Computed side-chain swaps in a minibinder against a Streptomyces Nudix hydrolase domain-containing protein

Target sequence: MRRRVSAYAVVTRRDALLLTRLSAASPVFTPGLWHLPGGGIDPGEQPVEALARELAEETGLTLTGARLLDARTYAARRNGIDWHLVGLFYAVEVAPGTPVVVEAEGSTAAVAWRPRSGLTGAELSPAAADALTLLAHPAR

Starting binder sequence: GSEEADARVREEFGDEFETFRELTRYAVRIRLEFYQAGNLRAVEIVLHTLFPEEGDREVVRRALAPAVREAAAARRRAGQ

Here is the predicted structure of the unmutated complex.
């Protein structure tokens, strides 16, 4: 059993959500699924620091603001490893720019603004599916 | 004791943390934003994920107590 705390960025533009497609290098969730920008919080980082670093690495975008939305837990199994992780979901603001994959050999194969109406649960990681739920049913 | 807690940490986090103290510092540092926002549910979710053993969680809650007291005071100021 491996344990991790990850911070995930929920970045919206009109009706689109910023998503990253997982590459074969993904350690936790199935390659090919659309996932959220973000990742594990390194020792010595606060969640917002991890979000800024991961956004830059995965999408090339600059974080300008963040607010905690929710915390959820996930269990996953990949390559014989069982994972138990916390996803911390943040509403994130970004500076203007076009998202691009920065690290060619990283866990991100693609990045795109995806219209929310065109997304199906089968193509999403559990965390990305939860982000859609949070956007549809904001906490009161 | 503390040797047993360190062994649990190495088993679950060995490539990132070697001691219970290191993992506790990580947990405390992550939580600063949660306390400012008053989101104590997120605090407990993180504690249960990082520290599966109840005794370990009790030690960590003591380390978090200053931030918890600050959050409670802020809610009292807002709750009138």
């Amino acid at each position: 059993m491996r344990r991790r705390v990850s911070a995930y960025a929920v970045v919206t533009r009109r009706d689109a959500l910023l998503l990253t497609r997982l590459s074969a290098a993904s350690p936790v969730f199935t390659p090919g699924l659309w996932h959220l920008p973000g990742g594990g919080i390194d020792p010595g980082e606060q969640p917002v620091e991890a979000l800024a670093r991961e956004l830059a690495e995965e999408t090339g975008l600059t974080l300008t603001g963040a607010r905690l939305l929710d915390a959820r837990t996930y269990a996953a199994r990949r390559n014989g490893i069982d994972w138990h992780l916390v996803g911390l979901f943040y509403a994130v603001e970004v500076a203007p720019g076009t998202p691009v994959v920065v690290e060619a050999e990283g866990s991100t194969a693609a990045v795109a603004w995806r219209p929310r109406s065109g997304l199906t649960g089968a193509e999403l990681s559990p965390a990305a599916a939860d982000a859609l739920t949070l956007l549809a049913h904001p906490a009161r | 004791g503390s040797e047993e807690a360190d062994a649990r940490v190495r088993e679950e986090f060995g490539d990132e943390f070697e001691t219970f103290r290191e993992l506790t510092r990580y947990a405390v540092r992550i939580r600063l934003e949660f306390y400012q926002a008053g989101n104590l549910r997120a605090v407990e979710i993180v504690l249960h994920t990082l520290f599966p053993e109840e005794g370990d969680r009790e030690v960590v809650r003591r380390a978090l107590a200053p931030a918890v007291r600050e959050a409670a005071a802020a809610r009292r100021r807002a709750g009138q």

All structures and binding effects described here were computed, not measured, and would have to be confirmed by experiment.

Trial 1. The binder received E33->R in helix 2 and V46->L in helix 3. E33 had rested against target V48 and hydrogen-bonded to target Y90, while V46 had only grazed target V5, V86 and L88. The pair was predicted to be severely damaging, and the starting design remained the parent sequence. The variant could not be placed reliably. Arginine cannot accept a hydrogen bond as glutamate does, and leucine may have crowded the strand surface, but the effects were not separated.

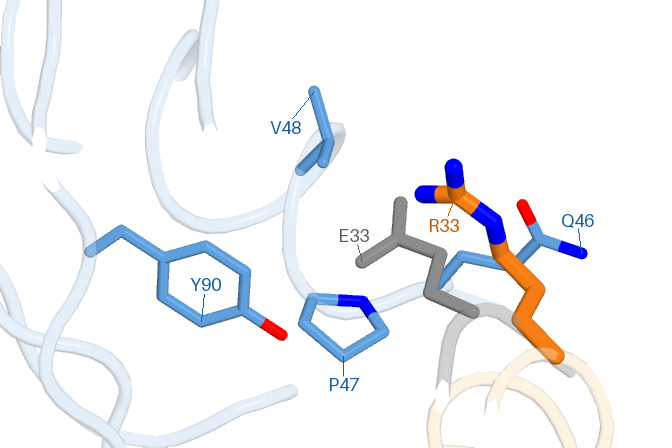
E33->R, with the variant laid onto the earlier pose, shows the old side chain in gray, the new one in orange and target Q46, P47, V48 and Y90 in blue. Only one of the repeated predictions is pictured each time, with dashes for its possible hydrogen bonds; the text goes by what most predictions agree on, which may be fewer bonds.

Trial 2. T24->I replaced a helix 2 residue that had no steady contact with the target. The swap was predicted to be tolerated, with no real gain, and was not kept. Isoleucine also stayed clear of the target. The backbone hydrogen bond from binder T49 to target R3 disappeared at little apparent cost.

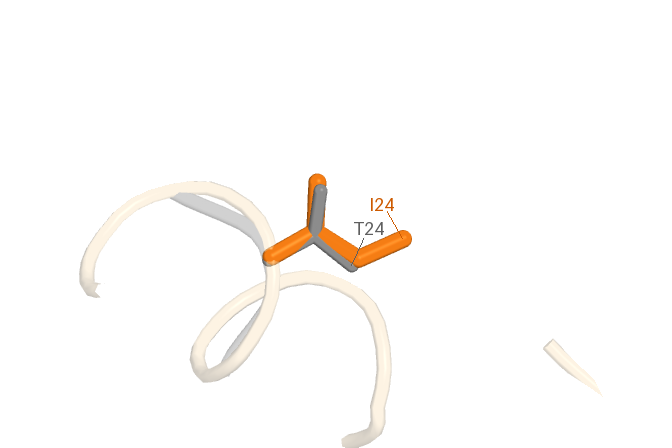
T24->I is shown with no target residue near enough to draw.

Trial 3. D15->P, N39->D and I45->Q were made together. Loop residue D15 had no lasting target contact, loop residue N39 lay against target L68, and I45 in helix 3 covered target A71 and V86. The modelled interface deteriorated sharply, and the parent sequence stood. No dependable pose emerged. Added charge and polarity beside nonpolar target residues could explain this, as could a loop constrained by proline.

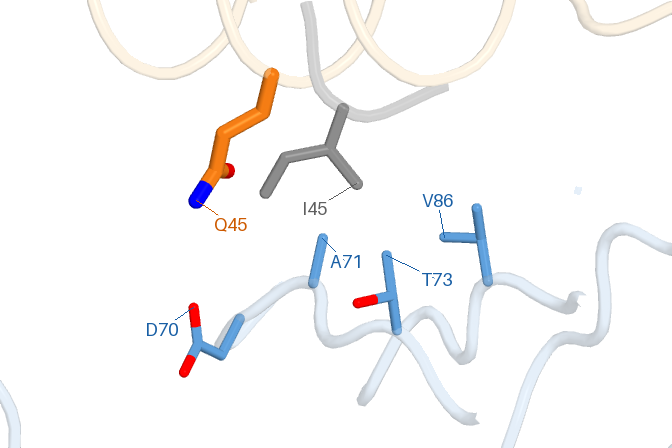
I45->Q is laid onto the earlier pose beside target D70, A71, T73 and V86.

Trial 4. This trial combined Y26->H, L50->H and P52->L. In helix 2, Y26 had lain across target I41, D42 and P43 and hydrogen-bonded to the I41 backbone. L50 in helix 3 had touched target V5, and loop residue P52 target R3. The variant was predicted to bind far more weakly and was dropped. Its position on the target was uncertain. The smaller, more polar histidines may have covered the nonpolar surface poorly, though the lost proline could also have contributed.

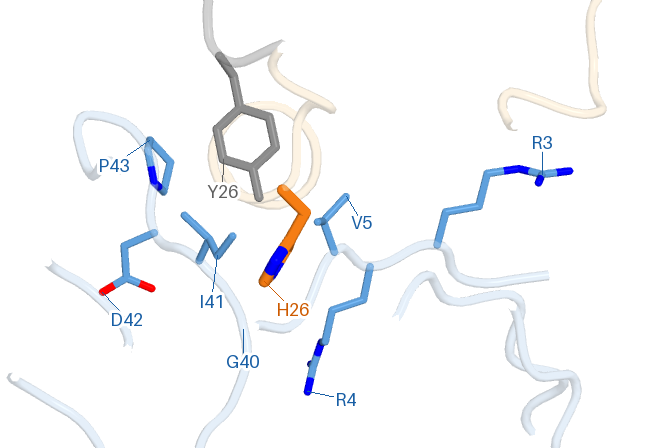
Y26->H is laid onto the earlier pose near target V5, I41, D42 and P43.

Trial 5. Y26->K alone replaced the tyrosine that met the target's I41–P43 loop. It was predicted to be highly damaging and was discarded. No convincing complex formed, even though lysine might have paired with target D42. This isolated swap suggested that the site favored a broad ring with a hydrogen-bonding tip over a flexible, positive chain.

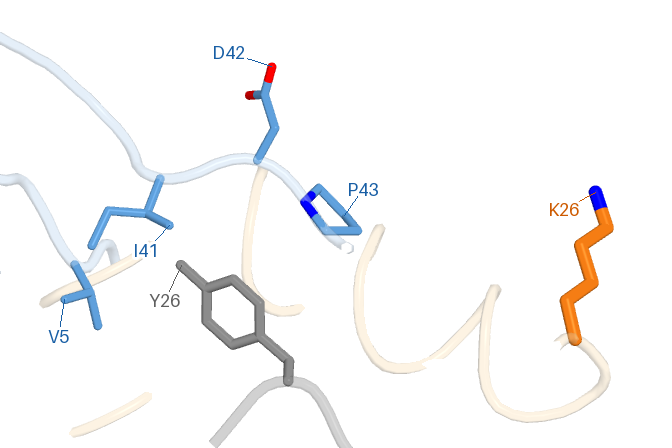
Y26->K is laid onto the earlier pose beside target V5, I41, D42 and P43.

Trial 6. E12->R in helix 1 accompanied Y26->W. E12 had formed a salt bridge with target R3, and Y26 had covered the target's I41–P43 loop. The modelled interface deteriorated greatly, so neither swap was retained. The binder had no well-defined placement. Arginine probably repelled target R3, and tryptophan, although aromatic, is bulkier than tyrosine and lacks its hydroxyl.

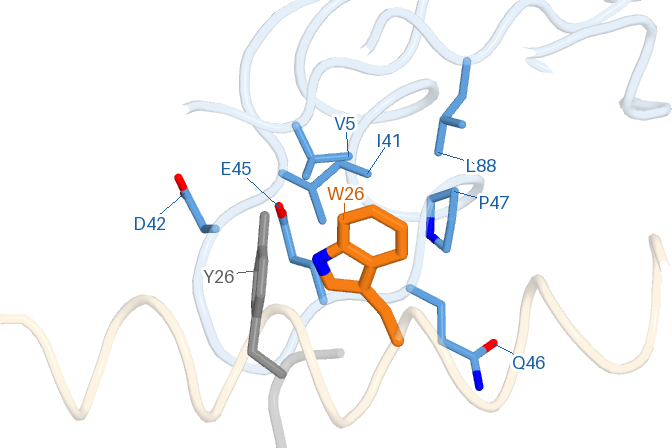
Y26->W is laid onto the earlier pose near target V5, I41, D42 and P47.

Trial 7. The swaps were Y26->F, R29->L and V46->L. Next to the Y26 site, R29 in helix 2 had run along target G44, E45 and Q46, hydrogen-bonding to the G44 backbone and forming a salt bridge with target E49. V46 had lightly touched the target's strands. Much weaker binding was predicted, and the parent sequence was unchanged. No reliable pose was found. Phenylalanine and leucine lack the polar groups of Y26 and R29, a plausible cause, but V46->L was again a confounding factor.

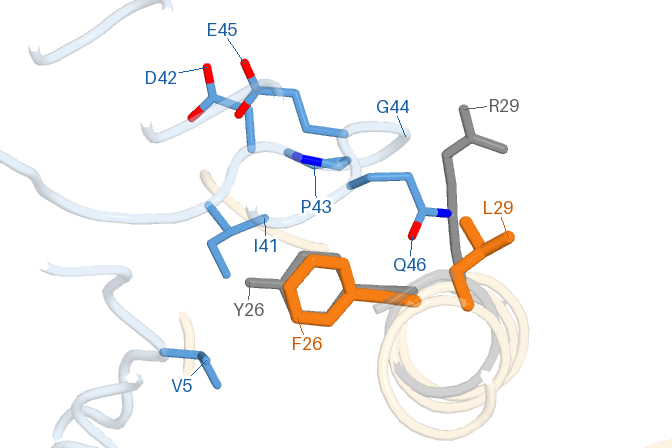
Y26->F and R29->L are shown with target V5 and the I41–Q46 stretch.

Trial 8. E12->H, A37->Q and T49->V were introduced. E12 had paired with target R3, and A37 in helix 2 had made no steady contact. T49 in helix 3 had sat against target L85 and V86, its backbone hydrogen-bonded to R3. The set was predicted to be advantageous and became the parent sequence. H12 lay against target R3 and hydrogen-bonded to it and to the target's M1 backbone, while Q37 brushed target L68. V49 kept the threonine's contacts and added target H84. Valine, similar in shape but nonpolar, probably suited this patch, although no swap could be credited individually.

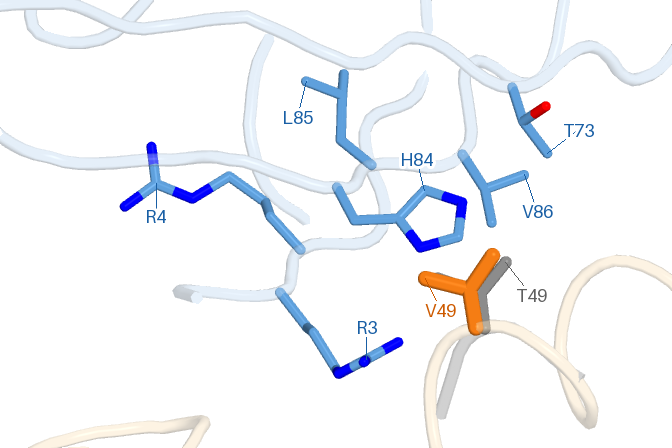
T49->V is shown with target R3, H84, L85 and V86.

Trial 9. Methionine was introduced through F13->M, E16->M and R41->M. F13 in helix 1 had leaned on target R3, and loop residue E16 had sat near the like-charged target D42. R41 in helix 3 had formed a salt bridge with target D70 and a hydrogen bond to the target's A71 backbone. The combination was predicted to be severely damaging and was set aside. The pose became uncertain. Losing the ring at R3 and the charge at D70 may have outweighed any relief of repulsion near D42.

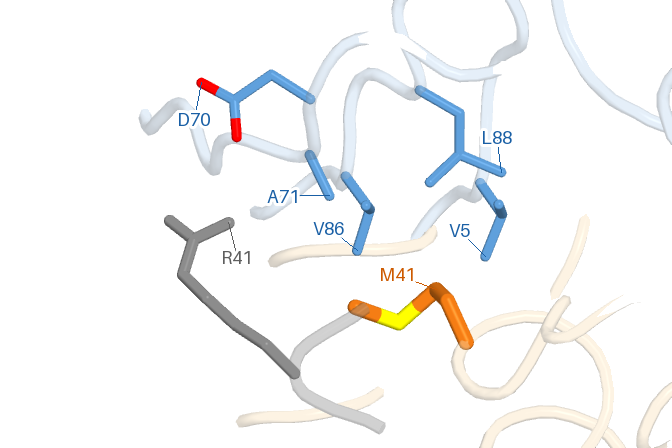
R41->M is laid onto the earlier pose near target D70, A71, V86 and L88.

Trial 10. P52->G removed the loop proline that rested on target R3. The variant was predicted to bind more weakly and was not adopted. Glycine made only marginal contact with R3. The proline ring probably supplied both a packing surface and stiffness just after helix 3.

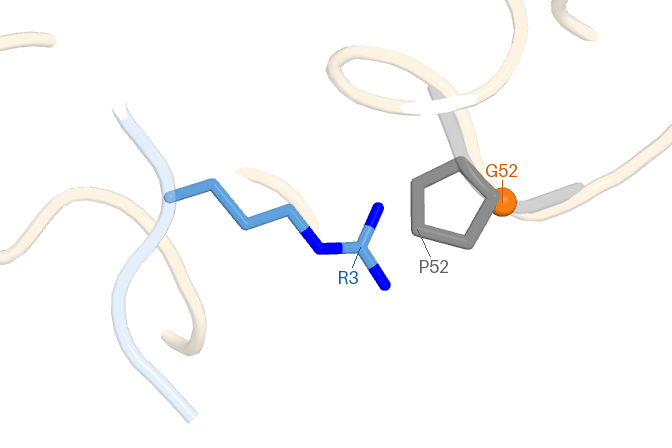
P52->G is shown beside target R3.

Trial 11. E16->Q was paired with P66->A. E16 had been close to target D42, whereas P66 in helix 4 had no steady target contact. The modelled interface improved, and both swaps entered the parent sequence. In a shifted pose, Q16 lay against target R4 and V5 and hydrogen-bonded to the backbones of target V5 and I41. Binder F13 gained target R4, F17 moved from target P43 to V5, and Y26 gained V5 while losing its D42 contact and its hydrogen bond to I41. The neutral amide likely relieved repulsion and supplied a hydrogen-bond donor, though an indirect effect of alanine was possible.

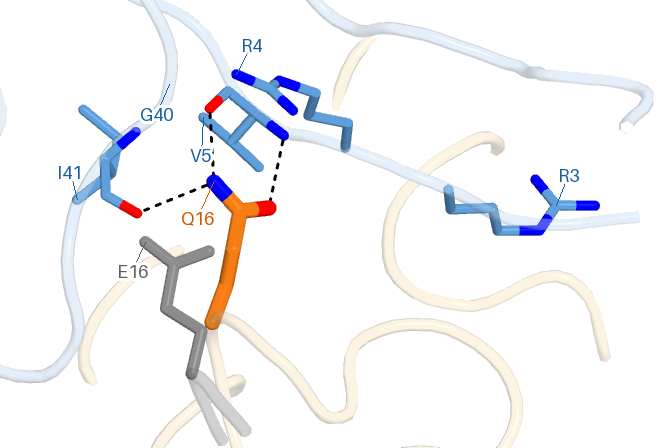
E16->Q is shown with the old binder laid onto the new pose, near target R4, V5 and I41.

Trial 12. The next variant carried E18->R, F34->I and L64->F. F34 in helix 2 had by then spread over target L68, L69 and D70. Neither E18, in a loop, nor L64, in helix 4, had held a target contact. Tighter binding was predicted, and the variant became the parent sequence. The pose moved again, with I34 against target L68 and L88, while R18 and F64 stayed off the target. Binder H12 regained a hydrogen bond to target R3, and Q16 and F17 settled on target P43. F13 and Q16 left target R4, and Q16 lost its bond to target V5. The compact isoleucine may have fitted the leucines better, but it was not tested alone.

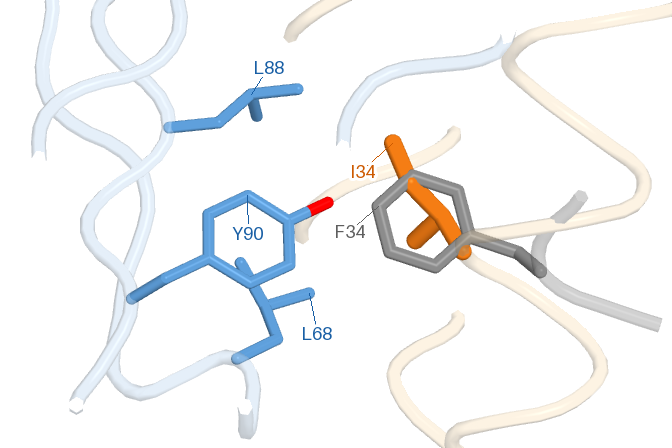
F34->I is shown with the old binder laid onto the new pose, beside target L68, L88 and Y90.

Trial 13. Q37->H, R41->S and A42->I altered the region where helices 2 and 3 meet. Q37 had hydrogen-bonded to the target's L68 backbone, R41 had paired with target D70, and A42 had skimmed target L68 and A71. The modelled interface deteriorated markedly, and the swaps were rejected. I42 met target A71, but S41 made no stable contact and H37 only grazed target A139. As the pose shifted, binder Q16 and F17 left target P43, and H12 lost its bond to target M1. The added nonpolar contact apparently could not offset the lost polar anchors.

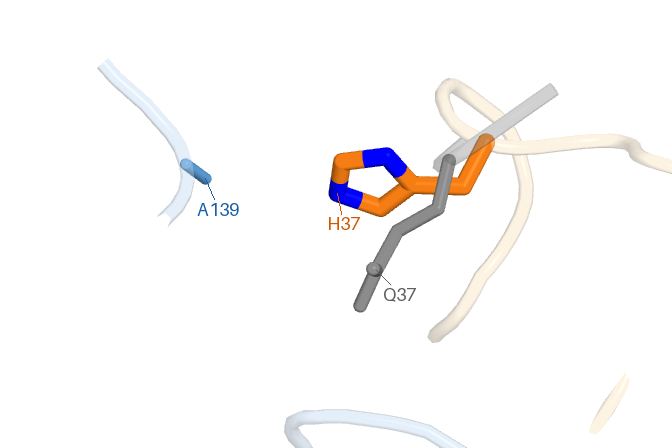
Q37->H is shown with the old binder laid onto the new pose, near target A139.

Trial 14. T24->I returned alongside H48->D and A66->V. Of the old residues, only H48 in helix 3 had reached the target, touching R3 lightly. The variant was predicted to bind much more weakly and was not carried forward. D48 remained only marginally in touch with target R3, and I24 and V66 made no steady contact. The pose shifted, costing binder H12 its hydrogen bonds to target M1 and R3 and moving Q16 from target P43 toward R4, V5 and I41. Contacts at the swapped positions did not explain so large a loss.

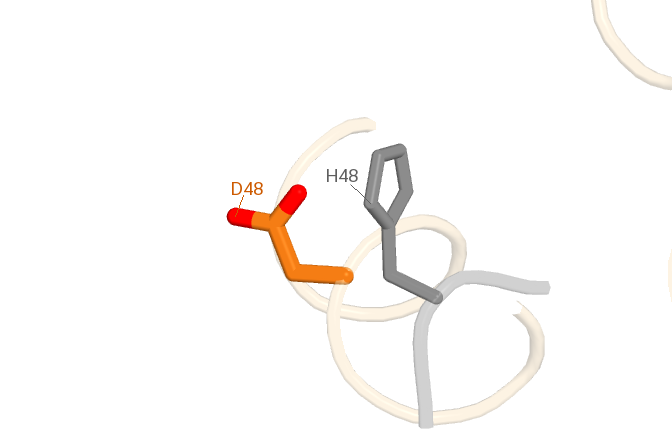
H48->D is shown with no target residue within drawing range.

Trial 15. R29->Q and L50->Y were tested together. R29 had engaged the target's G44 backbone and E49, and L50 had rested on target V5. The pair was predicted to be strongly damaging, leaving the parent sequence in place. No trustworthy pose resulted. Glutamine lacks arginine's reach and charge, and tyrosine, like histidine earlier, may have fitted poorly against V5.

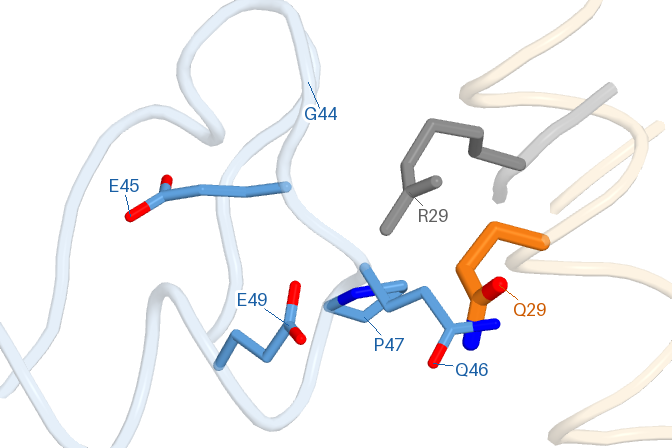
R29->Q is laid onto the earlier pose beside target G44, E45, Q46 and E49.

Trial 16. D6->L changed a helix 1 residue with no steady target contact. The swap was predicted to be advantageous and joined the parent sequence. L6 did not engage the target either. Binder R29 lost its salt bridge with target E49, E33 its contact with target Q46, and I45 its contact with target A71. The contacts therefore did not explain the gain. Leucine favors helices more than aspartate does and may have steadied the binder itself.

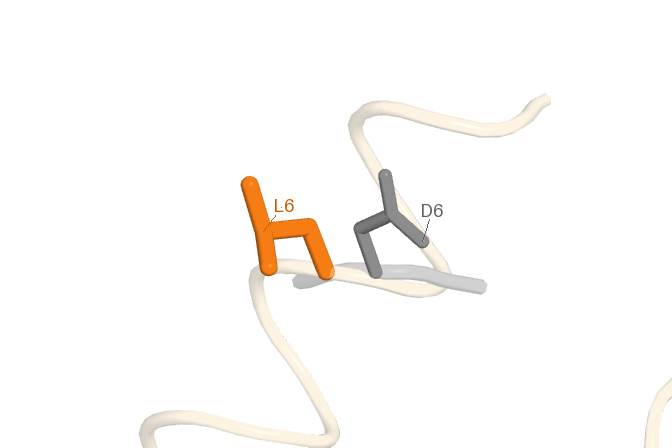
D6->L is shown with no target residue close enough to appear.

Trial 17. I30->L, V49->Y and P52->K were combined. I30 in helix 2 had touched target V5 and I41, V49 had sat on target H84, L85 and V86, and P52 had met target R3. Far weaker binding was predicted, and the variant was dropped. It found no settled position. Tyrosine may have been too large for the valine site, lysine may have repelled R3, and leucine's different branching could also have mattered.

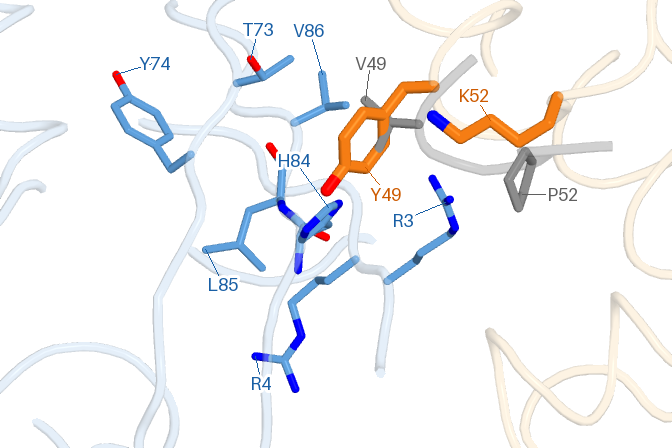
V49->Y and P52->K are shown with target R3, H84, L85 and V86.

Trial 18. The binder received E33->F, I34->Y and V49->P. E33 had contacted target P47 and hydrogen-bonded to target Y90, I34 had covered target L68 and L88, and the V49 backbone had hydrogen-bonded to target R3. The modelled interface deteriorated severely, and the parent sequence was retained. The complex could not be modelled with confidence. Proline may have distorted helix 3, while the new rings removed the Y90 partner and probably crowded the leucines.

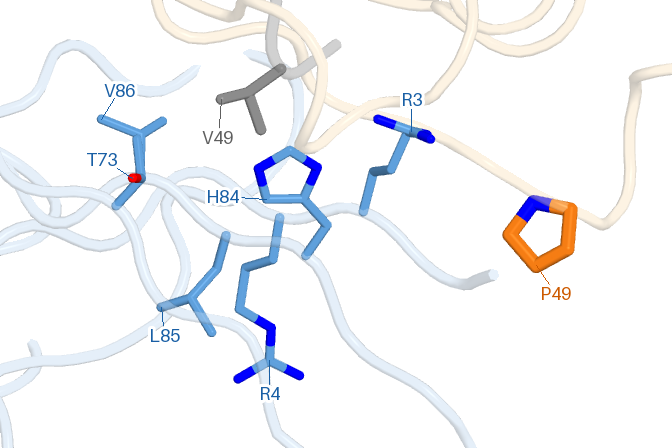
V49->P is laid onto the earlier pose beside target R3, H84, L85 and V86.

Trial 19. G14->A accompanied Y26->R. Loop residue G14 had just reached target R2, and Y26 again covered target I41, D42 and P43, hydrogen-bonding to the I41 backbone. The swaps were predicted to be very damaging and were not kept. No credible pose remained. As with lysine, a long positive chain seemed a poor substitute for tyrosine, although alanine may also have restricted the loop.

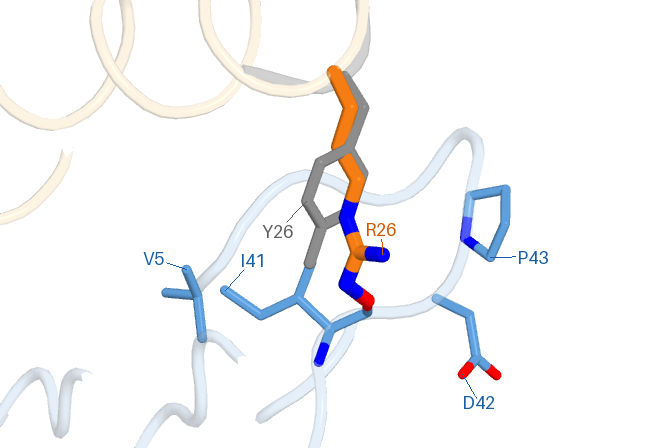
Y26->R is shown beside target V5, I41, D42 and P43.

The best design came from trial 16 and carried D6->L, E12->H, E16->Q, E18->R, F34->I, A37->Q, T49->V, L64->F and P66->A. It had a confidently modelled interface and was predicted to bind far more tightly than the starting design.

Final binder sequence: GSEEALARVREHFGDQFRTFRELTRYAVRIRLEIYQQGNLRAVEIVLHVLFPEEGDREVVRRAFAAAVREAAAARRRAGQ

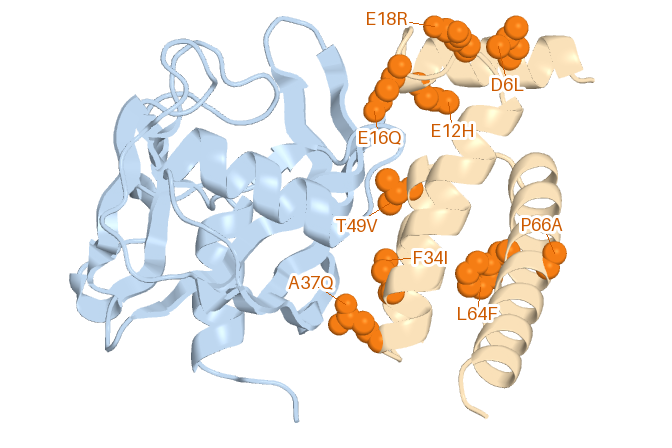
The final complex is shown with the target in pale blue, the binder in pale orange and the side chains that differ from the start as orange spheres.

Against this target, the predictions favored compact aliphatic side chains over the strand surface and its edge. Binder I30 and L50 covered target V5, I34 covered L68 and L88, and I45, V46 and V49 covered V86. On the target's I41–P43 loop they favored tyrosine at binder position 26, flanked by F17 and a neutral Q16 in place of an acid near D42. Target R3 was best served by the rings of binder H12, F13 and P52, with hydrogen bonds from H12 and the V49 backbone. Around the rim, the favored polar partners were binder R29 for the target's G44 backbone, E33 for Y90, Q37 for the L68 backbone and R41 for D70 and the A71 backbone.

The predictions argued most directly against lysine at binder position 26 and glycine at 52, each tested alone, and every other variant lacking Y26 also fared badly. With less certainty, because the swaps came in groups, they disfavored new positive charge beside target R3, removal of the polar rim contacts, bulkier or more polar residues on the nonpolar strand surface, and proline at binder position 49.